Biochemist: The target is a DUF2470 domain-containing protein from Actinomycetes, with this sequence: MEQEPFTPDVVEAIARHMNDDHAEDSVLIVRALGGQPEATAAVLTGLDADGVDFSVEVEGRTVPVRIPWSRRLTERSQVRVEVVRMYDEARKALGLPPREQNRSH

The starting binder is: QFLSAKELAKKALKEYKEIKDIKNKLPEEVLKKIVKRFFEDLFLSSKLISDEMLDEHLELLKNAKSKEEIMKIVSKFVDEVVELAKKNQ

The predicted pose of the binder on its target:
């Protein structure tokens, strides 16, 4: 019985950041890493030390998707890094160019 | 996905100005919520802001008792972000 290392407030802040400003990133992540290649929307609904949860829209249905972190996380700063890692992996898997090298502004 | 040091400083200064421009139009609790979200979003946008720095400022914000105190805390946070950005150019 390990207490969650992330308070509900911390989880809410991360979810809001991702859902408000990076929703397209979440779609790429669930397509490439979450087994939902036809996903049209993805909402980050929660996370814990072991992974992240999305509510994914695909073919007119809403399905839950859980993606494990690369390792158990203990700090909020690690979540920040892991989300970026997952995004980068998703872009690579989908054949998209690296954002920084292609003037992604 | 992370902002560069220069982009982080630019975003911080822009949003600080926006908060200053609207602070008198908002109830105190709404201003606290906006400022809390501002701190959190900047933290999540870059590697430069540490957990300790974020937590320090969130605690100050939680205990603030006036809009004047809130704006002093915002100014302190933004100054520290700008200094971090200068060190990491």
């Amino acid at each position: 019985m390990e207490q969650e290392p992330f308070t509900p407030d911390v989880v809410e802040a991360i979810a809001r950041h991702m859902n408000d400003d990076h929703a397209e990133d979440s779609v790429l992540i669930v397509r490439a890493l979450g087994g939902q290649p036809e996903a049209t929307a993805a909402v980050l609904t929660g996370l814990d030390a072991d992974g992240v949860d999305f509510s994914v829209e695909v073919e007119g249905r809403t399905v839950p998707v859980r993606i494990p972190w690369s390792r158990r996380l203990t700090e909020r700063s690690q979540v920040r890094v892991e989300v970026v890692r997952m995004y980068d992996e998703a872009r690579k898997a989908l054949g998209l160019p690296p954002r920084e090298q292609n003037r992604s502004h | 996905q992370f902002l560069s040091a220069k982009e982080l400083a630019k975003k911080a200064l822009k949003e600080y100005k926006e908060i200053k421009d609207i602070k008198n139009k908002l109830p105190e609790e709404v201003l606290k919520k906006i400022v809390k979200r501002f701190f959190e979003d900047l933290f999540l946008s870059s590697k430069l802001i540490s957990d300790e720095m974020l937590d320090e400022h969130l605690e100050l914000l939680k205990n603030a008792k006036s809009k004047e105190e809130i704006m002093k805390i915002v100014s302190k946070f933004v100054d520290e972000v700008v200094e971090l950005a200068k060190k990491n150019q």

Structural biologist: All the structures and changes in binding we discuss are computational predictions, unconfirmed by measurement.

Biochemist: What does L44A, in the binder's second helix, do to the starting template?

Structural biologist: It is predicted to be strongly deleterious. Binder L44 rests against target I14 and H17, and with alanine there is no reliable model of the complex. A lone methyl group probably cannot fill that space, so we keep the template.

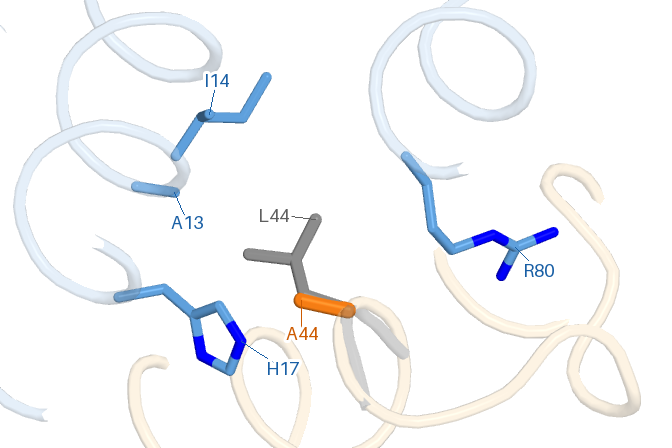
L44A laid onto the earlier design's pose near target A13, I14, H17 and R80, with the old side chain gray, the new one orange and target residues blue. These views use one predicted model apiece and draw its polar contacts as dashes; the text goes by what most predictions agree on, which may be fewer bonds.

Biochemist: And a candidate combining R37Y in helix 2 with D51A in helix 3?

Structural biologist: That scores far below the template, with no dependable pose. Binder R37 lies against target R16 despite their like charges. Binder D51 forms a salt bridge with target R76 and a hydrogen bond with S77, which alanine's side chain cannot do. That loss is a plausible cause, but the two substitutions can't be separated.

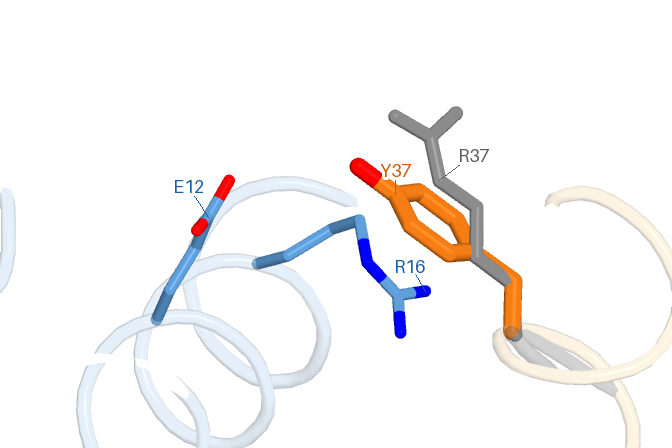
R37Y laid onto the earlier design's pose, with target E12 and R16.

Biochemist: How does D41N, in helix 2, compare?

Structural biologist: It is predicted to be neutral. Binder D41 sits near another acid, target D21. Asparagine removes that like-charge pairing and hydrogen-bonds to target H17. The chemistry looks favorable, yet it brings no clear gain, and D41 stays.

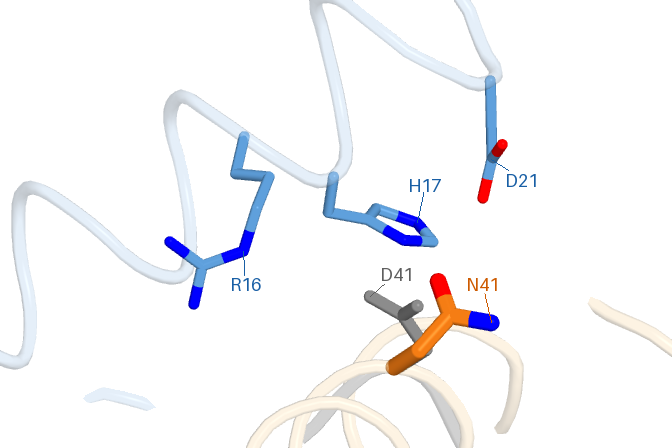
D41N with target R16, H17 and D21.

Biochemist: What about arginine at position 44, L44R?

Structural biologist: This candidate scores far below the template. Leucine's packing on target I14 and H17 gives way to an uncertain pose. Arginine has length, but it brings a charge to a partly nonpolar patch, which suggests that size alone is not enough.

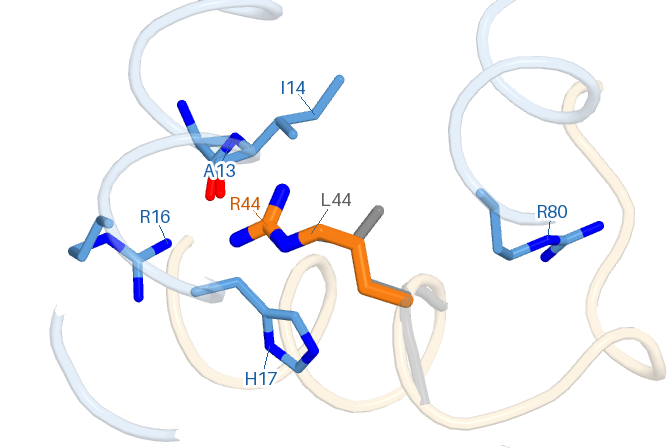
L44R laid onto the earlier design's pose, with target A13, I14, R16, H17 and R80.

Biochemist: How does E40V, also in helix 2, fare?

Structural biologist: The prediction is strongly deleterious. Binder E40 touches target A13 and pairs with R16, though it also lies near the acidic D9. Valine can't form that salt bridge, and its branched shape suits helices less well. Either could explain why the complex is no longer modelled convincingly.

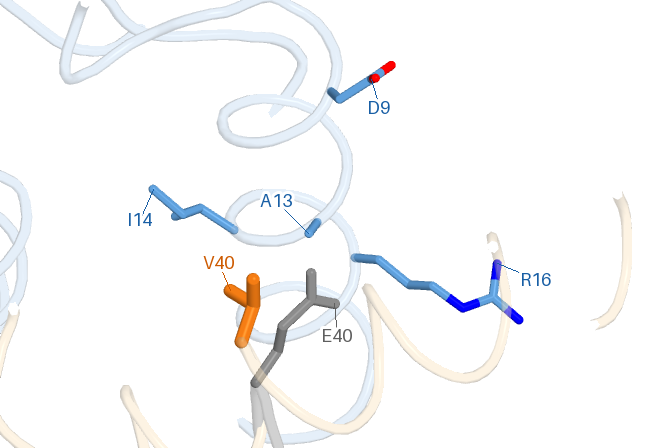
E40V with target D9, A13, I14 and R16.

Biochemist: And F43A, a turn along that helix?

Structural biologist: It scores far below the template too. Binder F43 lies across target R76, S77 and R80, and makes a backbone hydrogen bond to R80. Without the ring, no trustworthy pose emerges. I infer that this template depends on that packing, as arginines offer broad surfaces for an aromatic ring to rest on.

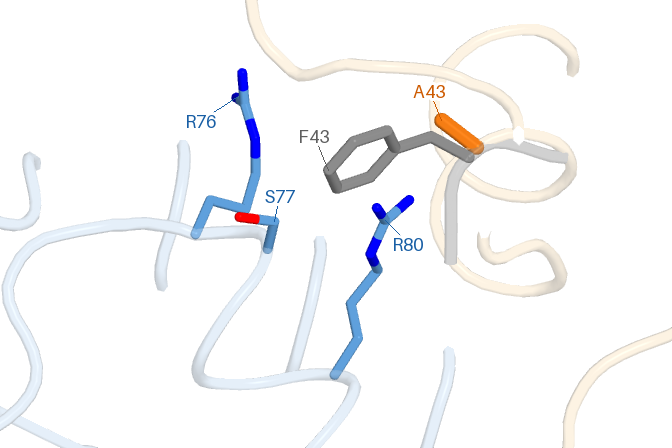
F43A with target R76, S77 and R80.

Biochemist: What happens with D51P?

Structural biologist: It is predicted to be highly deleterious, leaving the binder's placement unresolved. Although near target E75, binder D51 ties into R76 and S77 through its side chain and to R76 through a backbone hydrogen bond. Proline has neither a carboxylate nor a backbone NH, and it constrains the chain, so the cause may be lost bonds, altered geometry or both.

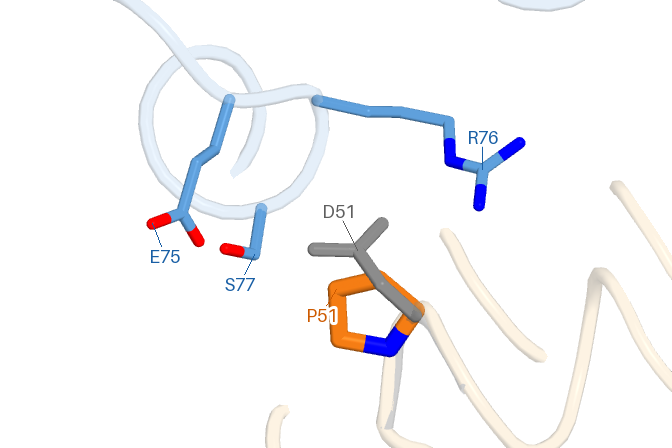
D51P laid onto the earlier design's pose, with target E75, R76 and S77.

Biochemist: Take two loop substitutions together, F2M and I49A.

Structural biologist: The pair scores far below the template and gives no credible pose. Binder F2 covers target R80, V81 and V84, while binder I49 makes a backbone hydrogen bond to R80. Alanine could in principle keep that bond, so the trouble may lie in the loop's support or in the change at position 2. This candidate can't tell us which.

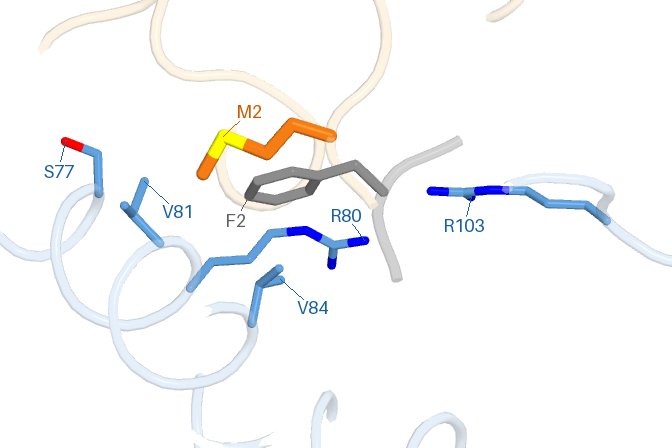
F2M with target S77, R80, V81, V84 and R103.

Biochemist: What does Q1M do at the binder's N-terminus?

Structural biologist: It is predicted to be beneficial. Glutamine touches target H22 and V84. Methionine keeps those contacts and extends to M18, D25, V83 and Y87. A flexible, nonpolar side chain seems to fit this largely hydrophobic site better than an amide does. This candidate becomes the template.

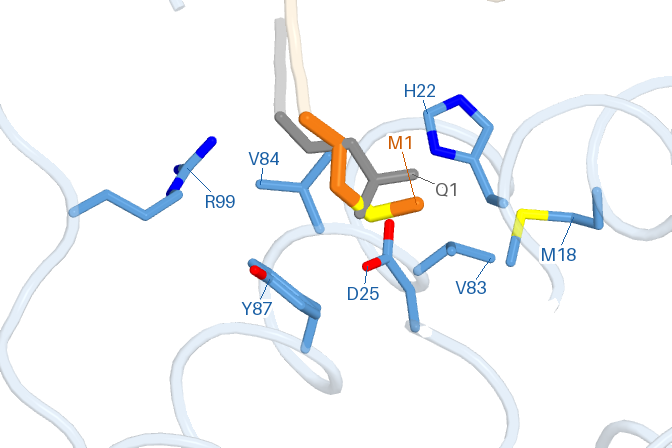
Q1M with target M18, H22, D25, V83, V84, Y87 and R99.

Biochemist: On that template, how does L44W fare?

Structural biologist: The two score about level. Tryptophan retains target I14 and H17, reaches A13, R76, V79 and R80, and adds a backbone hydrogen bond to H17. However, binder F43 loses its contact with target S77, and binder L54 loses its contact with R76. The site apparently accepts a large hydrophobic residue, with gains perhaps offset nearby. We keep leucine.

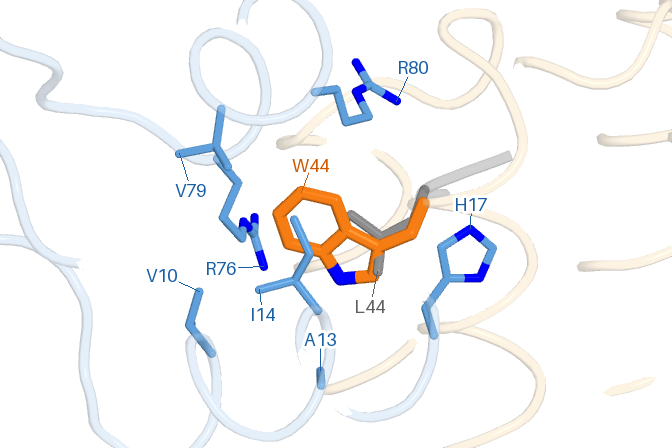
L44W with target V10, A13, I14, H17, R76, V79 and R80.

Biochemist: What about D41E together with F43D?

Structural biologist: That candidate falls far below the template, without a reliable pose. In this template, binder D41 hydrogen-bonds to target H17, and glutamate would shift the acid's reach. F43D removes the ring lying on target R76, S77 and R80. One might expect an acid to suit those arginines, but nothing here supports that, and neither substitution can be blamed alone.

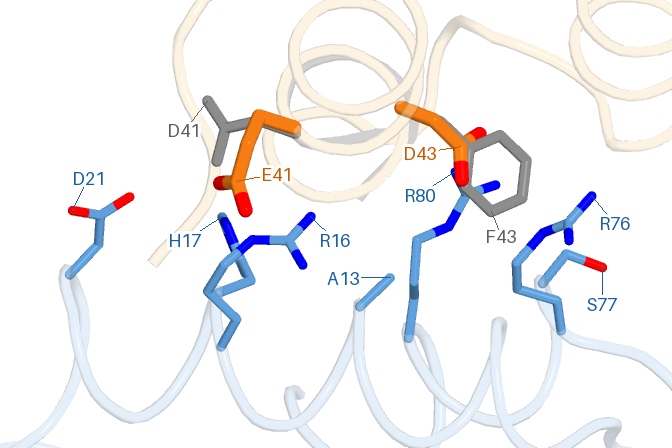
F43D and D41E with target A13, R16, H17, D21, R76, S77 and R80.

Biochemist: And E40D?

Structural biologist: It scores above the template. In the model carrying M1, binder E40 touches target A13 and sits near D9, but lacks its earlier salt bridge to R16. Aspartate keeps A13, regains the bridge and is no longer close to D9. The shorter acid probably places its charge better between these oppositely charged neighbors. E40D joins Q1M in the template.

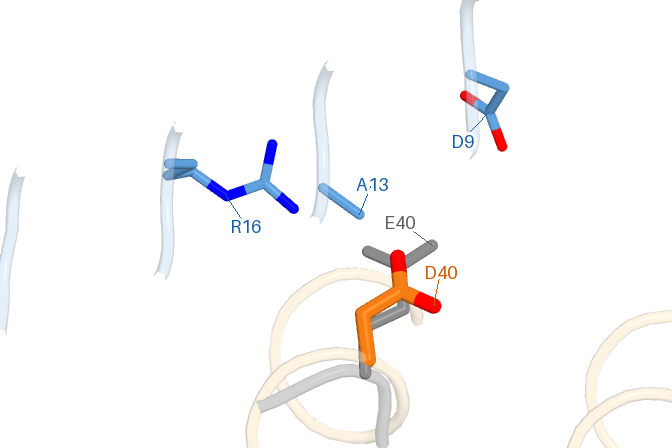
E40D with target D9, A13 and R16.

Biochemist: What is the prediction for F43W?

Structural biologist: Strongly deleterious. Phenylalanine's fit against target R76, S77 and R80 is replaced by a complex that can't be modelled with confidence. Being aromatic is evidently insufficient, and the larger indole may not fit between the target and the neighboring binder residues.

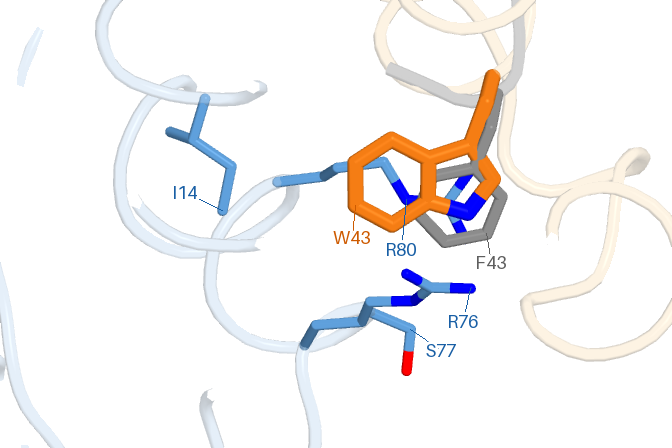
F43W with target I14, R76, S77 and R80.

Biochemist: How do the loop substitutions F2L and K47P do together?

Structural biologist: They are predicted to be beneficial, and both enter the template. Leucine rests on target R80 and V84, just as phenylalanine does in the preceding model, and position 47 only grazes R80 with either residue. Elsewhere, binder D51 gains a hydrogen bond to the backbone of target S77. Proline might steady the loop leading to D51, but the contacts at the substituted positions don't explain the gain, and neither gets individual credit.

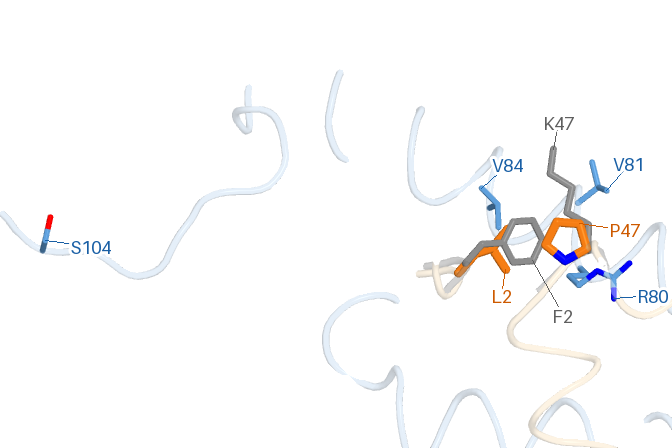
F2L and K47P with target R80, V81, V84 and S104.

Biochemist: What about K10R, in the binder's first helix?

Structural biologist: It comes out neutral in the prediction. Neither lysine nor arginine makes a persistent contact with the target, and the charge is unchanged, so little effect is expected. The template retains K10.

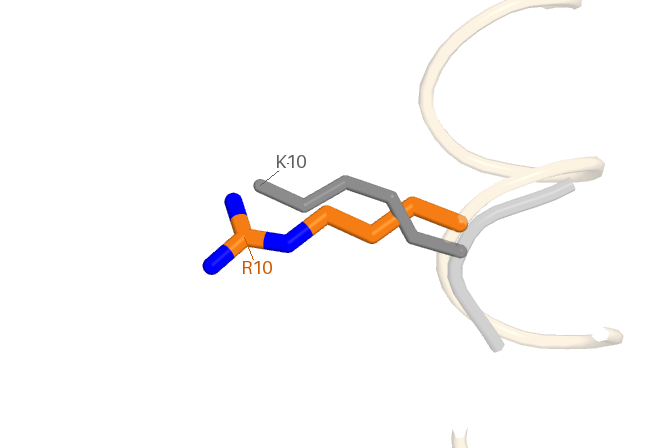
K10R, with no target residue close enough to be drawn.

Biochemist: Suppose F43A is combined with L44M.

Structural biologist: That scores about the same as the template. Binder A43 loses the ring's packing but keeps the backbone hydrogen bond to target R80, while binder M44 holds I14 and H17 and also reaches R80. Binder D40 gains a salt bridge with target R76, and binder D51 now packs against S77. In exchange, D51 loses its salt bridge and backbone bond to R76, and binder I49 loses its bond to R80.

Methionine may partly cover for the missing ring. But the template has also changed since F43A alone scored so poorly, so we can't credit L44M with a rescue. Neither substitution is carried forward.

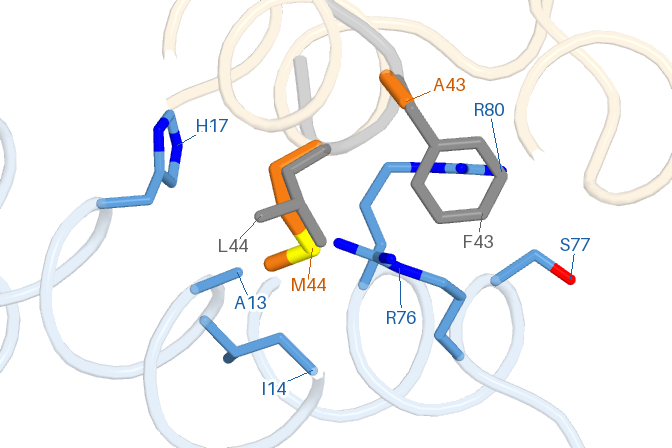
L44M and F43A with target A13, I14, H17, R76, S77 and R80.

Biochemist: And D55W, in helix 3?

Structural biologist: It is predicted to be strongly deleterious. Binder D55 forms a salt bridge with target R76, and tryptophan yields no dependable pose. Losing the charge, adding bulk or both could be responsible, so D55 stays.

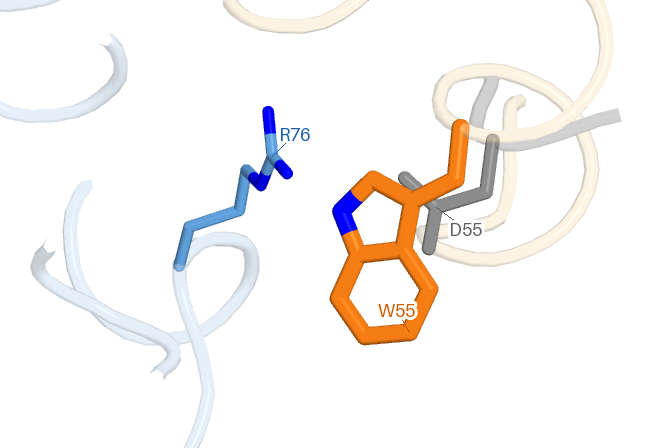
D55W with target R76.

Biochemist: Which design is best overall?

Structural biologist: The one carrying Q1M, F2L, E40D and K47P. It scores far above the starting binder, and its interface is predicted with confidence. Its sequence is: MLLSAKELAKKALKEYKEIKDIKNKLPEEVLKKIVKRFFDDLFLSSPLISDEMLDEHLELLKNAKSKEEIMKIVSKFVDEVVELAKKNQ

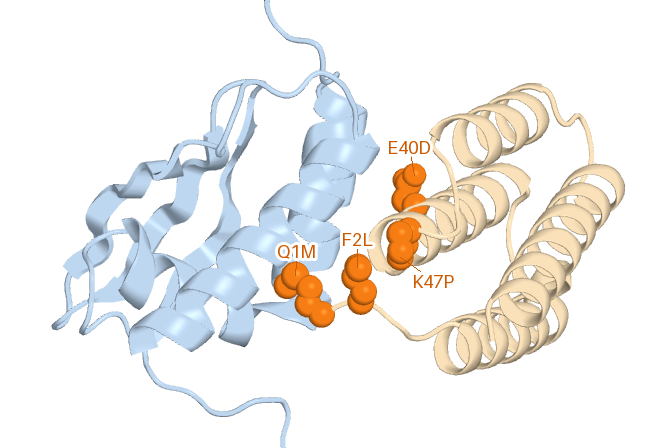
The whole final complex, with the target pale blue, the binder pale orange and side chains that differ from the start as orange spheres.

Biochemist: So what does this target want from a binder?

Structural biologist: The predictions favor hydrophobic packing supported by well-placed acids. Methionine at binder position 1 suits the site around target M18, V83, V84 and Y87, with leucine at 2 beside it on R80 and V84. Position 44 needs a sizeable hydrophobic side chain against target I14 and H17: leucine serves, tryptophan is tolerated, and so is methionine in combination with F43A. Phenylalanine is the safest choice at 43, over target R76, S77 and R80.

For charge pairing, the models favor aspartate at binder position 40 facing target R16, and at 51 and 55 facing R76. The best design also keeps binder K36 paired with target D9, though that is untested, and backbone bonds from binder S46 and I49 to R80, in the loop that carries P47.

The predictions argue against alanine or arginine at 44, valine at 40, proline at 51, tryptophan at 43 or 55, and simply deleting the ring at 43. Extra contacts alone are not enough, because they can come at the expense of neighboring ones.